Designing an Antibody Fv Against an HMA Domain-Containing Protein

The target is an HMA domain-containing protein from Bacteroidota, possibly just one domain of it. Its site combines hydrophobic and charged residues across several strands, a helix and nearby loops.

Target sequence: MTPIIEIFQTNVDSESIAQTILTEINNLFPELVVNFDLEDCDRILRLVTPSYDFVPKVSAILVDSGYQCEVLPDDISY

Starting Fv: VH: EVQLVQSGAEVKKPGASVKVSCKASGYTSDRDAMYWVRQAPGQGLEWIGEIVPYNGYTNFNEKFKSRATLTVDTSTSTAYLELSSLRSEDTAVYYCARGYNFEYWGQGTLVTVSS VL: DIQMTQSPSSLSASVGDRVTITCKASQNIGNFLAWFQQKPGKAPKGLIYSATSLQSGVPSRFSGSGSGTDFTLTISSLQPEDFATYYCQQQRELPITFGQGTKVEIK

This is the structural model for those sequences.
């Protein structure tokens, strides 16, 4: 499968928390390329993944740690 | 405010290599990715690849993967693109960019490959 | 690779005109579409992300619409500083790809 990009809105607002989350994702799923864009007002987590199966797994890491993590919708229903 | 300042123009012969630098200033985070894009004269934009400074992980356009190397020096907030085995069709302006929406761009580095 | 095809390749317009540029993706990209403006000798500048969302600092005369495969950039009242080349970009999947560009010229 061609690598896809998934974008999550989060409420992660500190560099130290972002570091912790990225380290956990890297440890569990070393095949993924992830980064935060914390300057963005949506506190973006960007995921490059070979499979959609990783999308809920990545979001669960944030949610289980007490953070919000929502895939940006294709449908613009704001 | 993020600013990206790139190294100066280069003239190279076919078969050589070039290394372009991109220094970030202002807000700099090693959790953000750095993107590389080129534009041949009179042509459109072409994505080369990206690097995450935090862990050095990369993604490449397969077109460039065998010849391109992306690196970062987090102590100087500088990213590097090295392109080897240059051909005349590699003549282009090379840009670095940052932000998931490509919000910030360097000024571009002209690389001219001529025999 | 997802191909992005823009129409028209170029257009001539006067200040105050409404300008419409289209972009077609070779497969469904949802709303993973951005628009960029580039002036001669300058780096591109982001205008629209997620197909319809305006980048910070971009004038409200710029708007984006569409989803899936068909997208439109609209400039409601063209200003002198809007004469430039415009590119669409998809980020649904790698490699990230751009349209070929639409040059907007002074009539």
């Amino acid at each position: 499968m061609t690598p896809i990009i998934e974008i999550f809105q989060t409420n992660v607002d500190s560099e130290s928390i972002a570091q912790t989350i990225l380290t956990e994702i890297n440890n569990l799923f070393p095949e993924l390329v992830v980064n935060f864009d914390l300057e963005d007002c949506d506190r973006i987590l960007r995921l490059v993944t070979p499979s959609y199966d990783f999308v809920p797994k990545v979001s669960a890491i944030l949610v289980d740690s007490g953070y919000q993590c929502e895939v940006l919708p294709d449908d613009i229903s704001y | 405010e993020v600013q990206l300042v790139q190294s100066g123009a280069e003239v190279k012969k076919p078969g050589a290599s070039v290394k372009v630098s991109c220094k970030a200033s202002g807000y700099t985070s090693d959790r953000d990715a750095m993107y590389w894009v080129r534009q041949a004269p009179g042509q459109g934009l072409e994505w080369i690849g990206e690097i995450v400074p935090y862990n050095g992980y990369t993604n490449f356009n397969e077109k460039f993967k065998s010849r391109a190397t992306l690196t970062v020096d987090t102590s100087t907030s500088t990213a590097y693109l090295e392109l080897s085995s240059l051909r005349s069709e590699d003549t282009a302006v090379y840009y670095c960019a940052r932000g998931y929406n490509f919000e910030y761009w360097g000024q571009g580095t002209l690389v001219t490959v001529s025999s | 690779d997802i191909q992005m095809t823009q129409s028209p390749s170029s257009l001539s317009a006067s200040v105050g005109d409404r300008v419409t540029i289209t972009c077609k993706a070779s497969q469904n990209i949802g709303n993973f579409l951005a628009w960029f403006q580039q002036k001669p000798g300058k780096a591109p500048k982001g205008l629209i992300y997620s197909a319809t969302s305006l980048q910070s600092g971009v004038p409200s005369r710029f708007s984006g619409s569409g989803s899936g495969t068909d997208f439109t950039l609209t400039i409601s009242s063209l200003q002198p500083e809007d004469f430039a080349t415009y590119y669409c970009q998809q980020q649904r999947e790698l490699p990230i790809t751009f349209g070929q560009g639409t040059k907007v010229e002074i009539k």

All structures and binding outcomes here come from modeled complexes, not measurements. Numbering is sequential along each chain. Binder residues are marked VH or VL, and unmarked residues are the target's. Each mutant is compared with the baseline, the best design so far.

Q: In which direction is VH V52Y/Y54T/N101R predicted to push binding?

A: Sharply downward. VH Tyr52 keeps the valine's contact with Asn35, reaches Val33 and hydrogen-bonds to Arg46, while VH Arg101 gains a salt bridge with Asp40. However, VH Thr54 only grazes Leu22, where tyrosine lies against both Gln19 and Leu22. Losing that cover on the helix may outweigh the gains, but the substitutions are not separated.

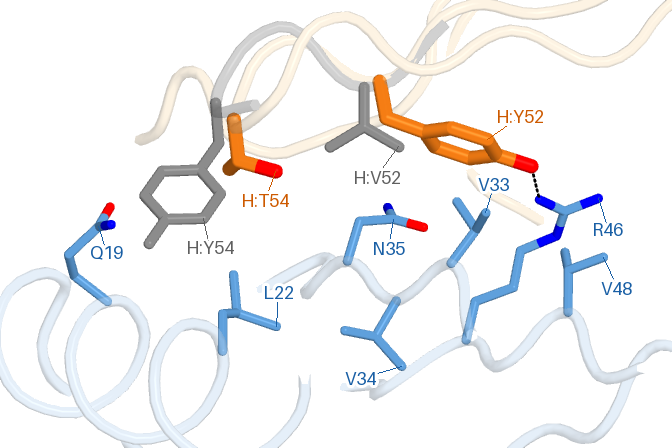
VH V52Y/Y54T near Gln19, Leu22, Val33, Asn35 and Arg46, with old side chains gray, new ones orange and target residues blue. In every panel, a dashed line is a polar contact in that particular model; a bond that most other predictions lack is treated as absent in the text.

Q: Is VH Y57F predicted to improve on the baseline?

A: No, it is a large step backward. VH Tyr57 rests on Val33, and the mutant yields no reliable pose. The contacts do not explain why removing a hydroxyl costs so much here.

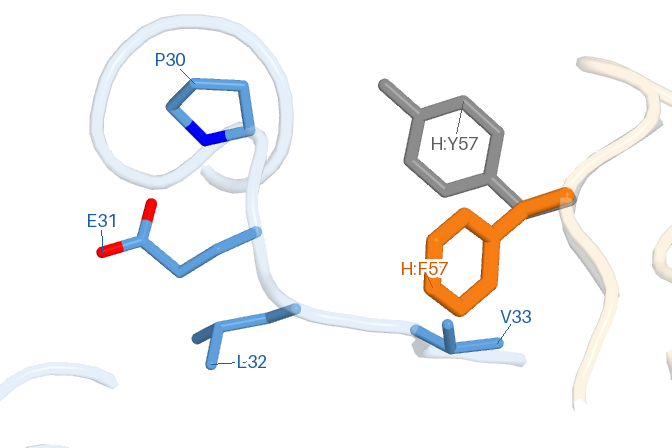
VH Y57F overlaid on the baseline pose, near Pro30, Leu32 and Val33.

Q: Would VL R92K be a gain or a loss for predicted binding?

A: A large loss. Lysine keeps the backbone pairing with Ile5 and the salt bridge with Glu6, and adds a hydrogen bond to Tyr52. It lacks arginine's additional hydrogen bond to the Ile5 backbone, and VL Gln91 loses contact with Ile5. Positive charge alone seems insufficient.

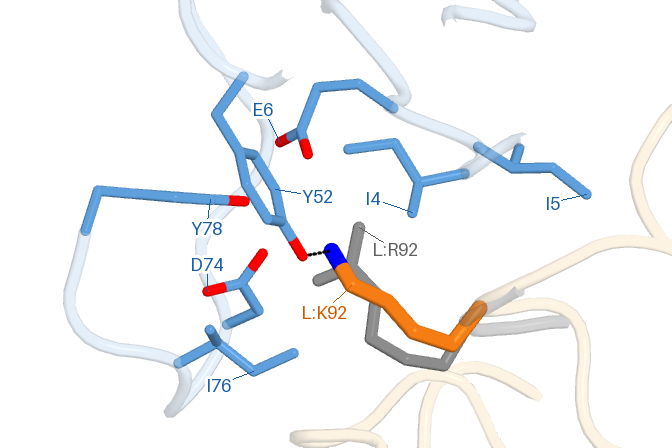
VL R92K near Ile5, Glu6 and Tyr52.

Q: What is VH T58R expected to do to binding?

A: It impairs binding. The threonine just brushes Val33, and arginine finds no lasting partner. VL Gln91 also loses its Ile5 contact, but the local contacts offer no clear cause.

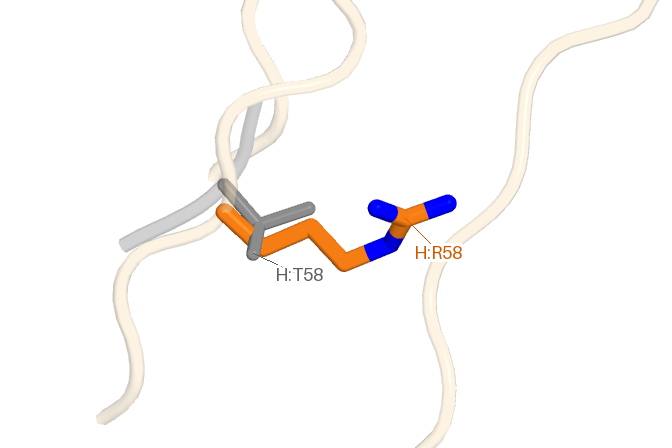
VH T58R, with the baseline binder overlaid on the new pose and no target residue close enough to draw.

Q: Which way does VH E50V move predicted binding?

A: Far downward. VH Glu50 forms a salt bridge with Arg46, and with valine the complex cannot be modeled confidently. Arg46 probably needs its acidic partner.

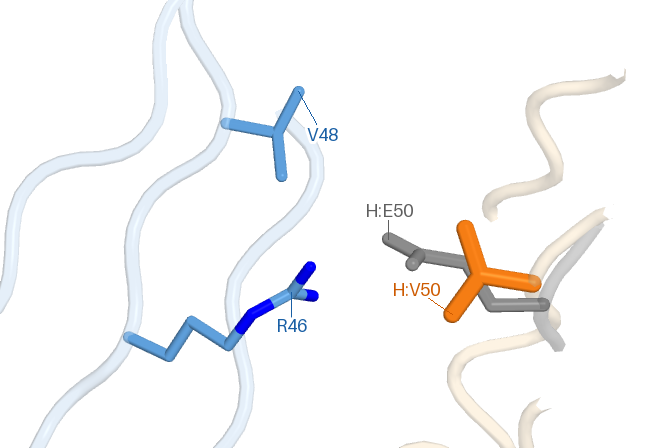
VH E50V overlaid on the baseline pose, near Arg46 and Val48.

Q: Is VL F32Y a predicted improvement?

A: Yes, and it becomes the baseline. The phenylalanine only skims Ile5, Glu6, Ile7 and Asp74, whereas tyrosine presses against Glu6 and hydrogen-bonds to it. The hydroxyl likely gives a loosely placed ring a polar anchor.

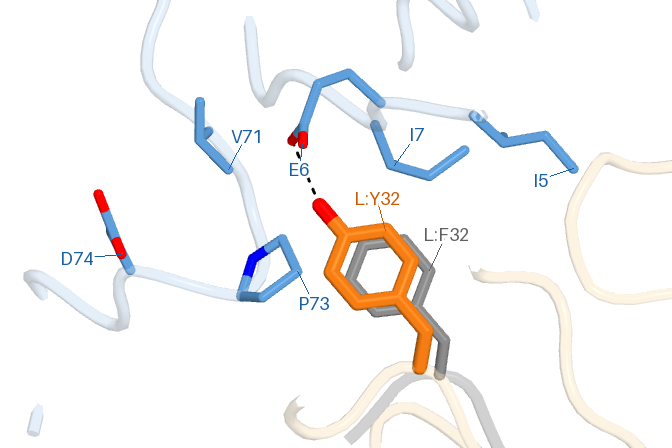
VL F32Y near Ile5, Glu6, Ile7 and Asp74.

Q: Would VH E50W be a predicted gain or loss?

A: A large loss. The salt bridge to Arg46 is again removed, and no dependable pose emerges. Small and large hydrophobic replacements both fare badly, which points to the missing charge.

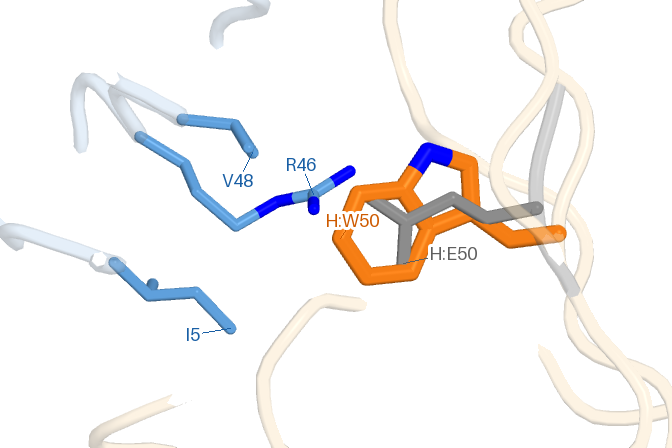
VH E50W overlaid on the baseline pose, near Ile5, Arg46 and Val48.

Q: What do VH S29G/D32S and VL L94V together do to modeled binding?

A: They leave it about unchanged, and the baseline stays. VH Gly29 gives up serine's hydrogen bond to Glu15. VH Ser32 removes a negative charge near Asp37 and Glu39 and pairs with the Phe36 backbone. VL Val94 keeps leucine's contacts with Pro3 and Ile5 but misses Val48. Gains and losses may cancel.

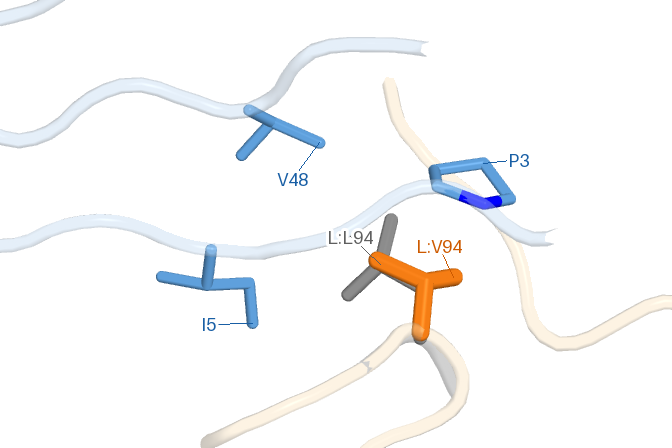
VL L94V near Pro3, Ile5 and Val48.

Q: In which direction is VH Y54F predicted to push binding?

A: Nowhere much, so it is not kept. Phenylalanine drops tyrosine's hydrogen bond to Asn26 but still covers Gln19 and Leu22. The ring appears to matter more than the hydroxyl.

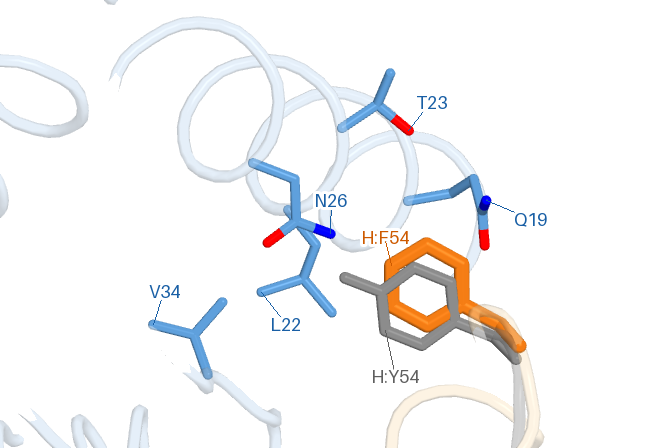
VH Y54F near Gln19, Leu22 and Asn26.

Q: Is VL N31S expected to beat the baseline?

A: No, they are roughly equal, and the baseline stands. In this baseline the asparagine only grazes Pro73, and serine touches Pro73, Asp74 and Asp75 just as lightly. Either small polar residue seems acceptable at this edge.

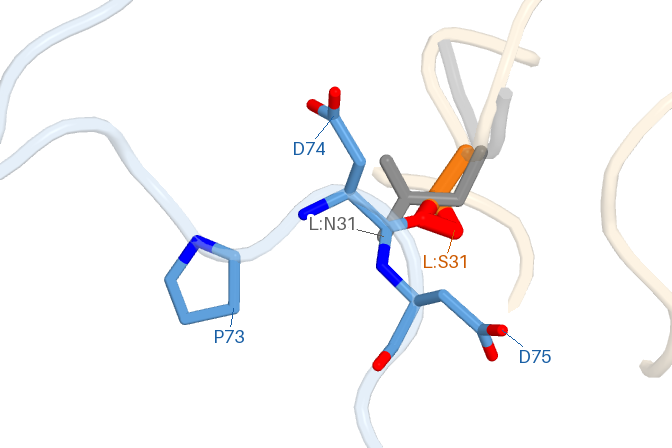
VL N31S near Pro73, Asp74 and Asp75.

Q: Is VL R92L a gain or a loss for predicted binding?

A: A large loss. Arginine's bonds to Ile5 and Glu6 disappear, leucine makes no stable contact, and the pose shifts. Together with the lysine result, this suggests that arginine holds the strand through both its charge and its hydrogen-bonding group.

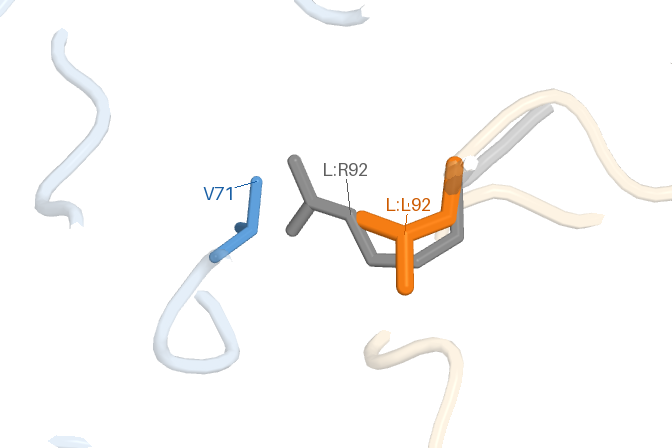
VL R92L with Val71 drawn and the baseline binder overlaid on the new pose.

Q: Explain the predicted effect of VH Y54F/Y100W with VL S53T.

A: Binding is enhanced, and all three substitutions carry forward. VH Trp100 retains tyrosine's contacts with Ile7, Asp37, Asp40 and Ile44, including a backbone hydrogen bond to Asp37. It also reaches Leu72 and hydrogen-bonds to Asp40, as suits a larger ring bearing an NH donor.

VH Phe54 again covers Gln19 and Leu22 without the Asn26 bond, a change that is neutral alone. VL position 53 has no steady contact either way, although VL Thr52 gains a hydrogen bond to Asp75. Tryptophan is a plausible contributor, but no mutant isolates it.

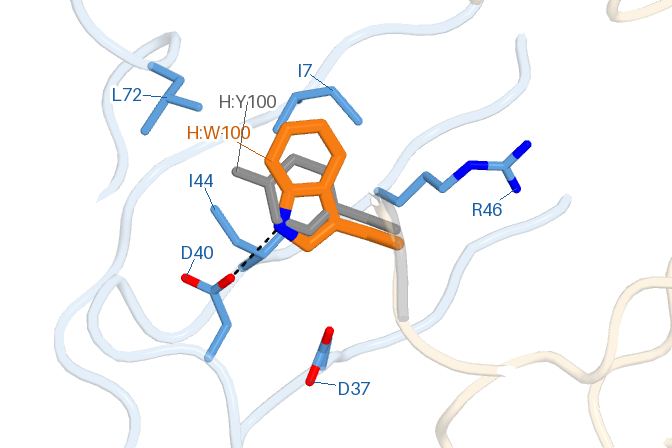
VH Y100W near Ile7, Asp37, Asp40, Ile44 and Leu72.

Q: Which way do VH Y57F/G99D and VL L94R together push predicted binding?

A: Steeply downward, with no trustworthy pose. In the baseline, VH Tyr57 lies on Asn26 and Val33, VH Gly99 sits beside Asp37, and VL Leu94 nestles against Pro3, Ile5 and Val48. The new aspartate could repel Asp37, and arginine may suit the hydrophobic patch poorly, but no one substitution can be blamed.

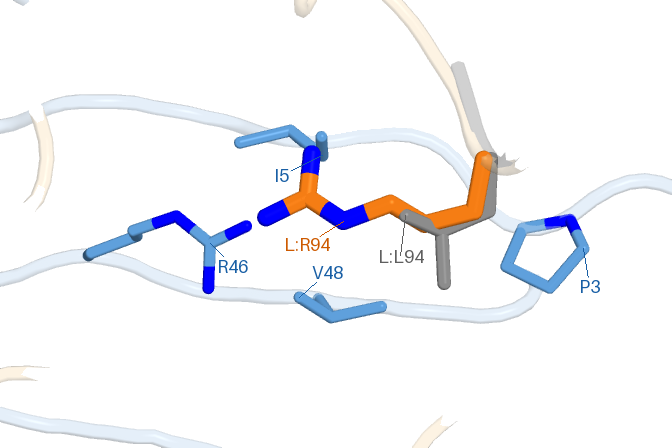
VL L94R overlaid on the baseline pose, near Pro3, Ile5, Arg46 and Val48.

Q: Is VH R31I a predicted improvement on the baseline?

A: Yes, and it is carried forward. Isoleucine gives up arginine's salt bridge with Glu15, hydrogen bond to Gln19 and contact with Ala18. It keeps the backbone pairing with Phe36, still lies against Glu15, Gln19 and Leu22, and adds packing with Phe36 and Leu38. Nearby, the VH Asp30 backbone bonds to Glu15, and VH Asn55 bonds to Asn26. Filling this partly hydrophobic groove seems worth more than the charge pair.

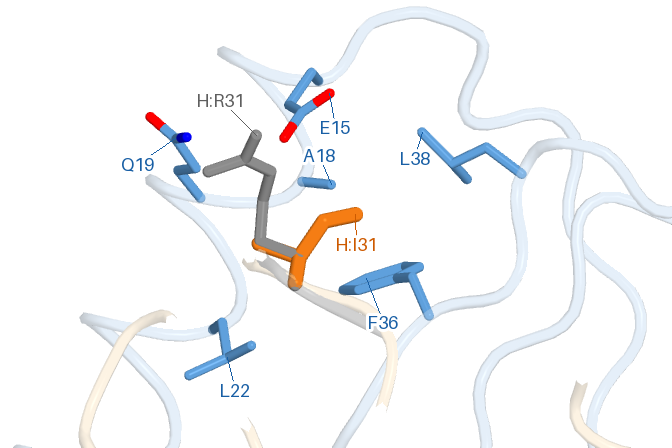
VH R31I near Glu15, Gln19, Leu22, Phe36 and Leu38.

Q: On this baseline, would VH Y57F be a predicted gain or loss?

A: Neither, so tyrosine stays. Phenylalanine keeps the contacts with Asn26 and Val33, though VH Asn55 loses its bond to Asn26. The same substitution is very costly in the starting design, so the improved interface may be more forgiving.

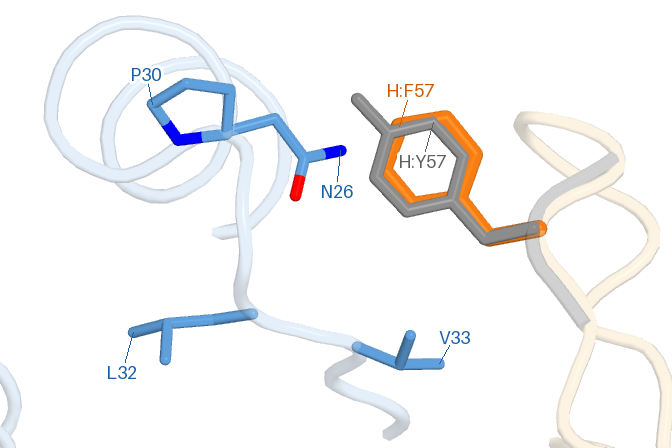
VH Y57F near Asn26, Pro30, Leu32 and Val33.

The best design carries VH R31I/Y54F/Y100W and VL F32Y/S53T. It is predicted to bind far better than the start, with a confidently modeled interface.

Its sequence: VH: EVQLVQSGAEVKKPGASVKVSCKASGYTSDIDAMYWVRQAPGQGLEWIGEIVPFNGYTNFNEKFKSRATLTVDTSTSTAYLELSSLRSEDTAVYYCARGWNFEYWGQGTLVTVSS VL: DIQMTQSPSSLSASVGDRVTITCKASQNIGNYLAWFQQKPGKAPKGLIYSATTLQSGVPSRFSGSGSGTDFTLTISSLQPEDFATYYCQQQRELPITFGQGTKVEIK

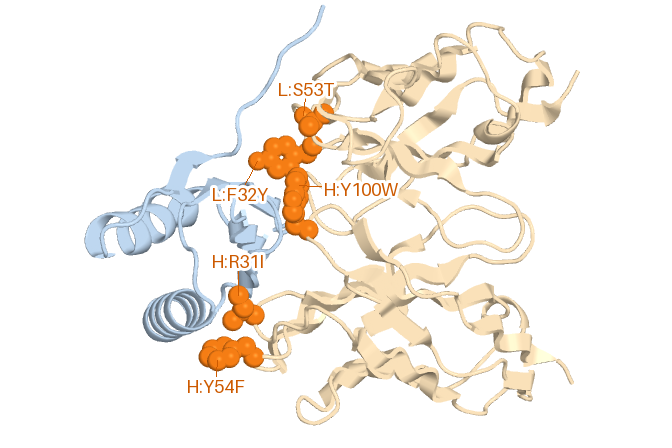
The final complex, with the target pale blue, the binder pale orange and side chains that differ from the start as orange spheres.

For this target, the predictions favor three polar anchors: VH Glu50 against Arg46, VL Arg92 against Glu6 and the Ile5 backbone, and VL Tyr32 bonded to Glu6. They also favor hydrophobic cover, with isoleucine at VH 31 beside Leu22, Phe36 and Leu38, and an aromatic ring at VH 54 over Gln19 and Leu22. With less direct evidence, they support tryptophan at VH 100 against Ile7, Ile44 and Leu72, and an aliphatic residue at VL 94 against Pro3 and Ile5. Tyrosine is the safer ring at VH 57.

The predictions argue against hydrophobic replacements for VH Glu50, lysine or leucine at VL 92, and arginine at VH 58. Shrinking VH 54 and adding charge at VH 99 or VL 94 also look risky, though these are tested only in combination with other substitutions.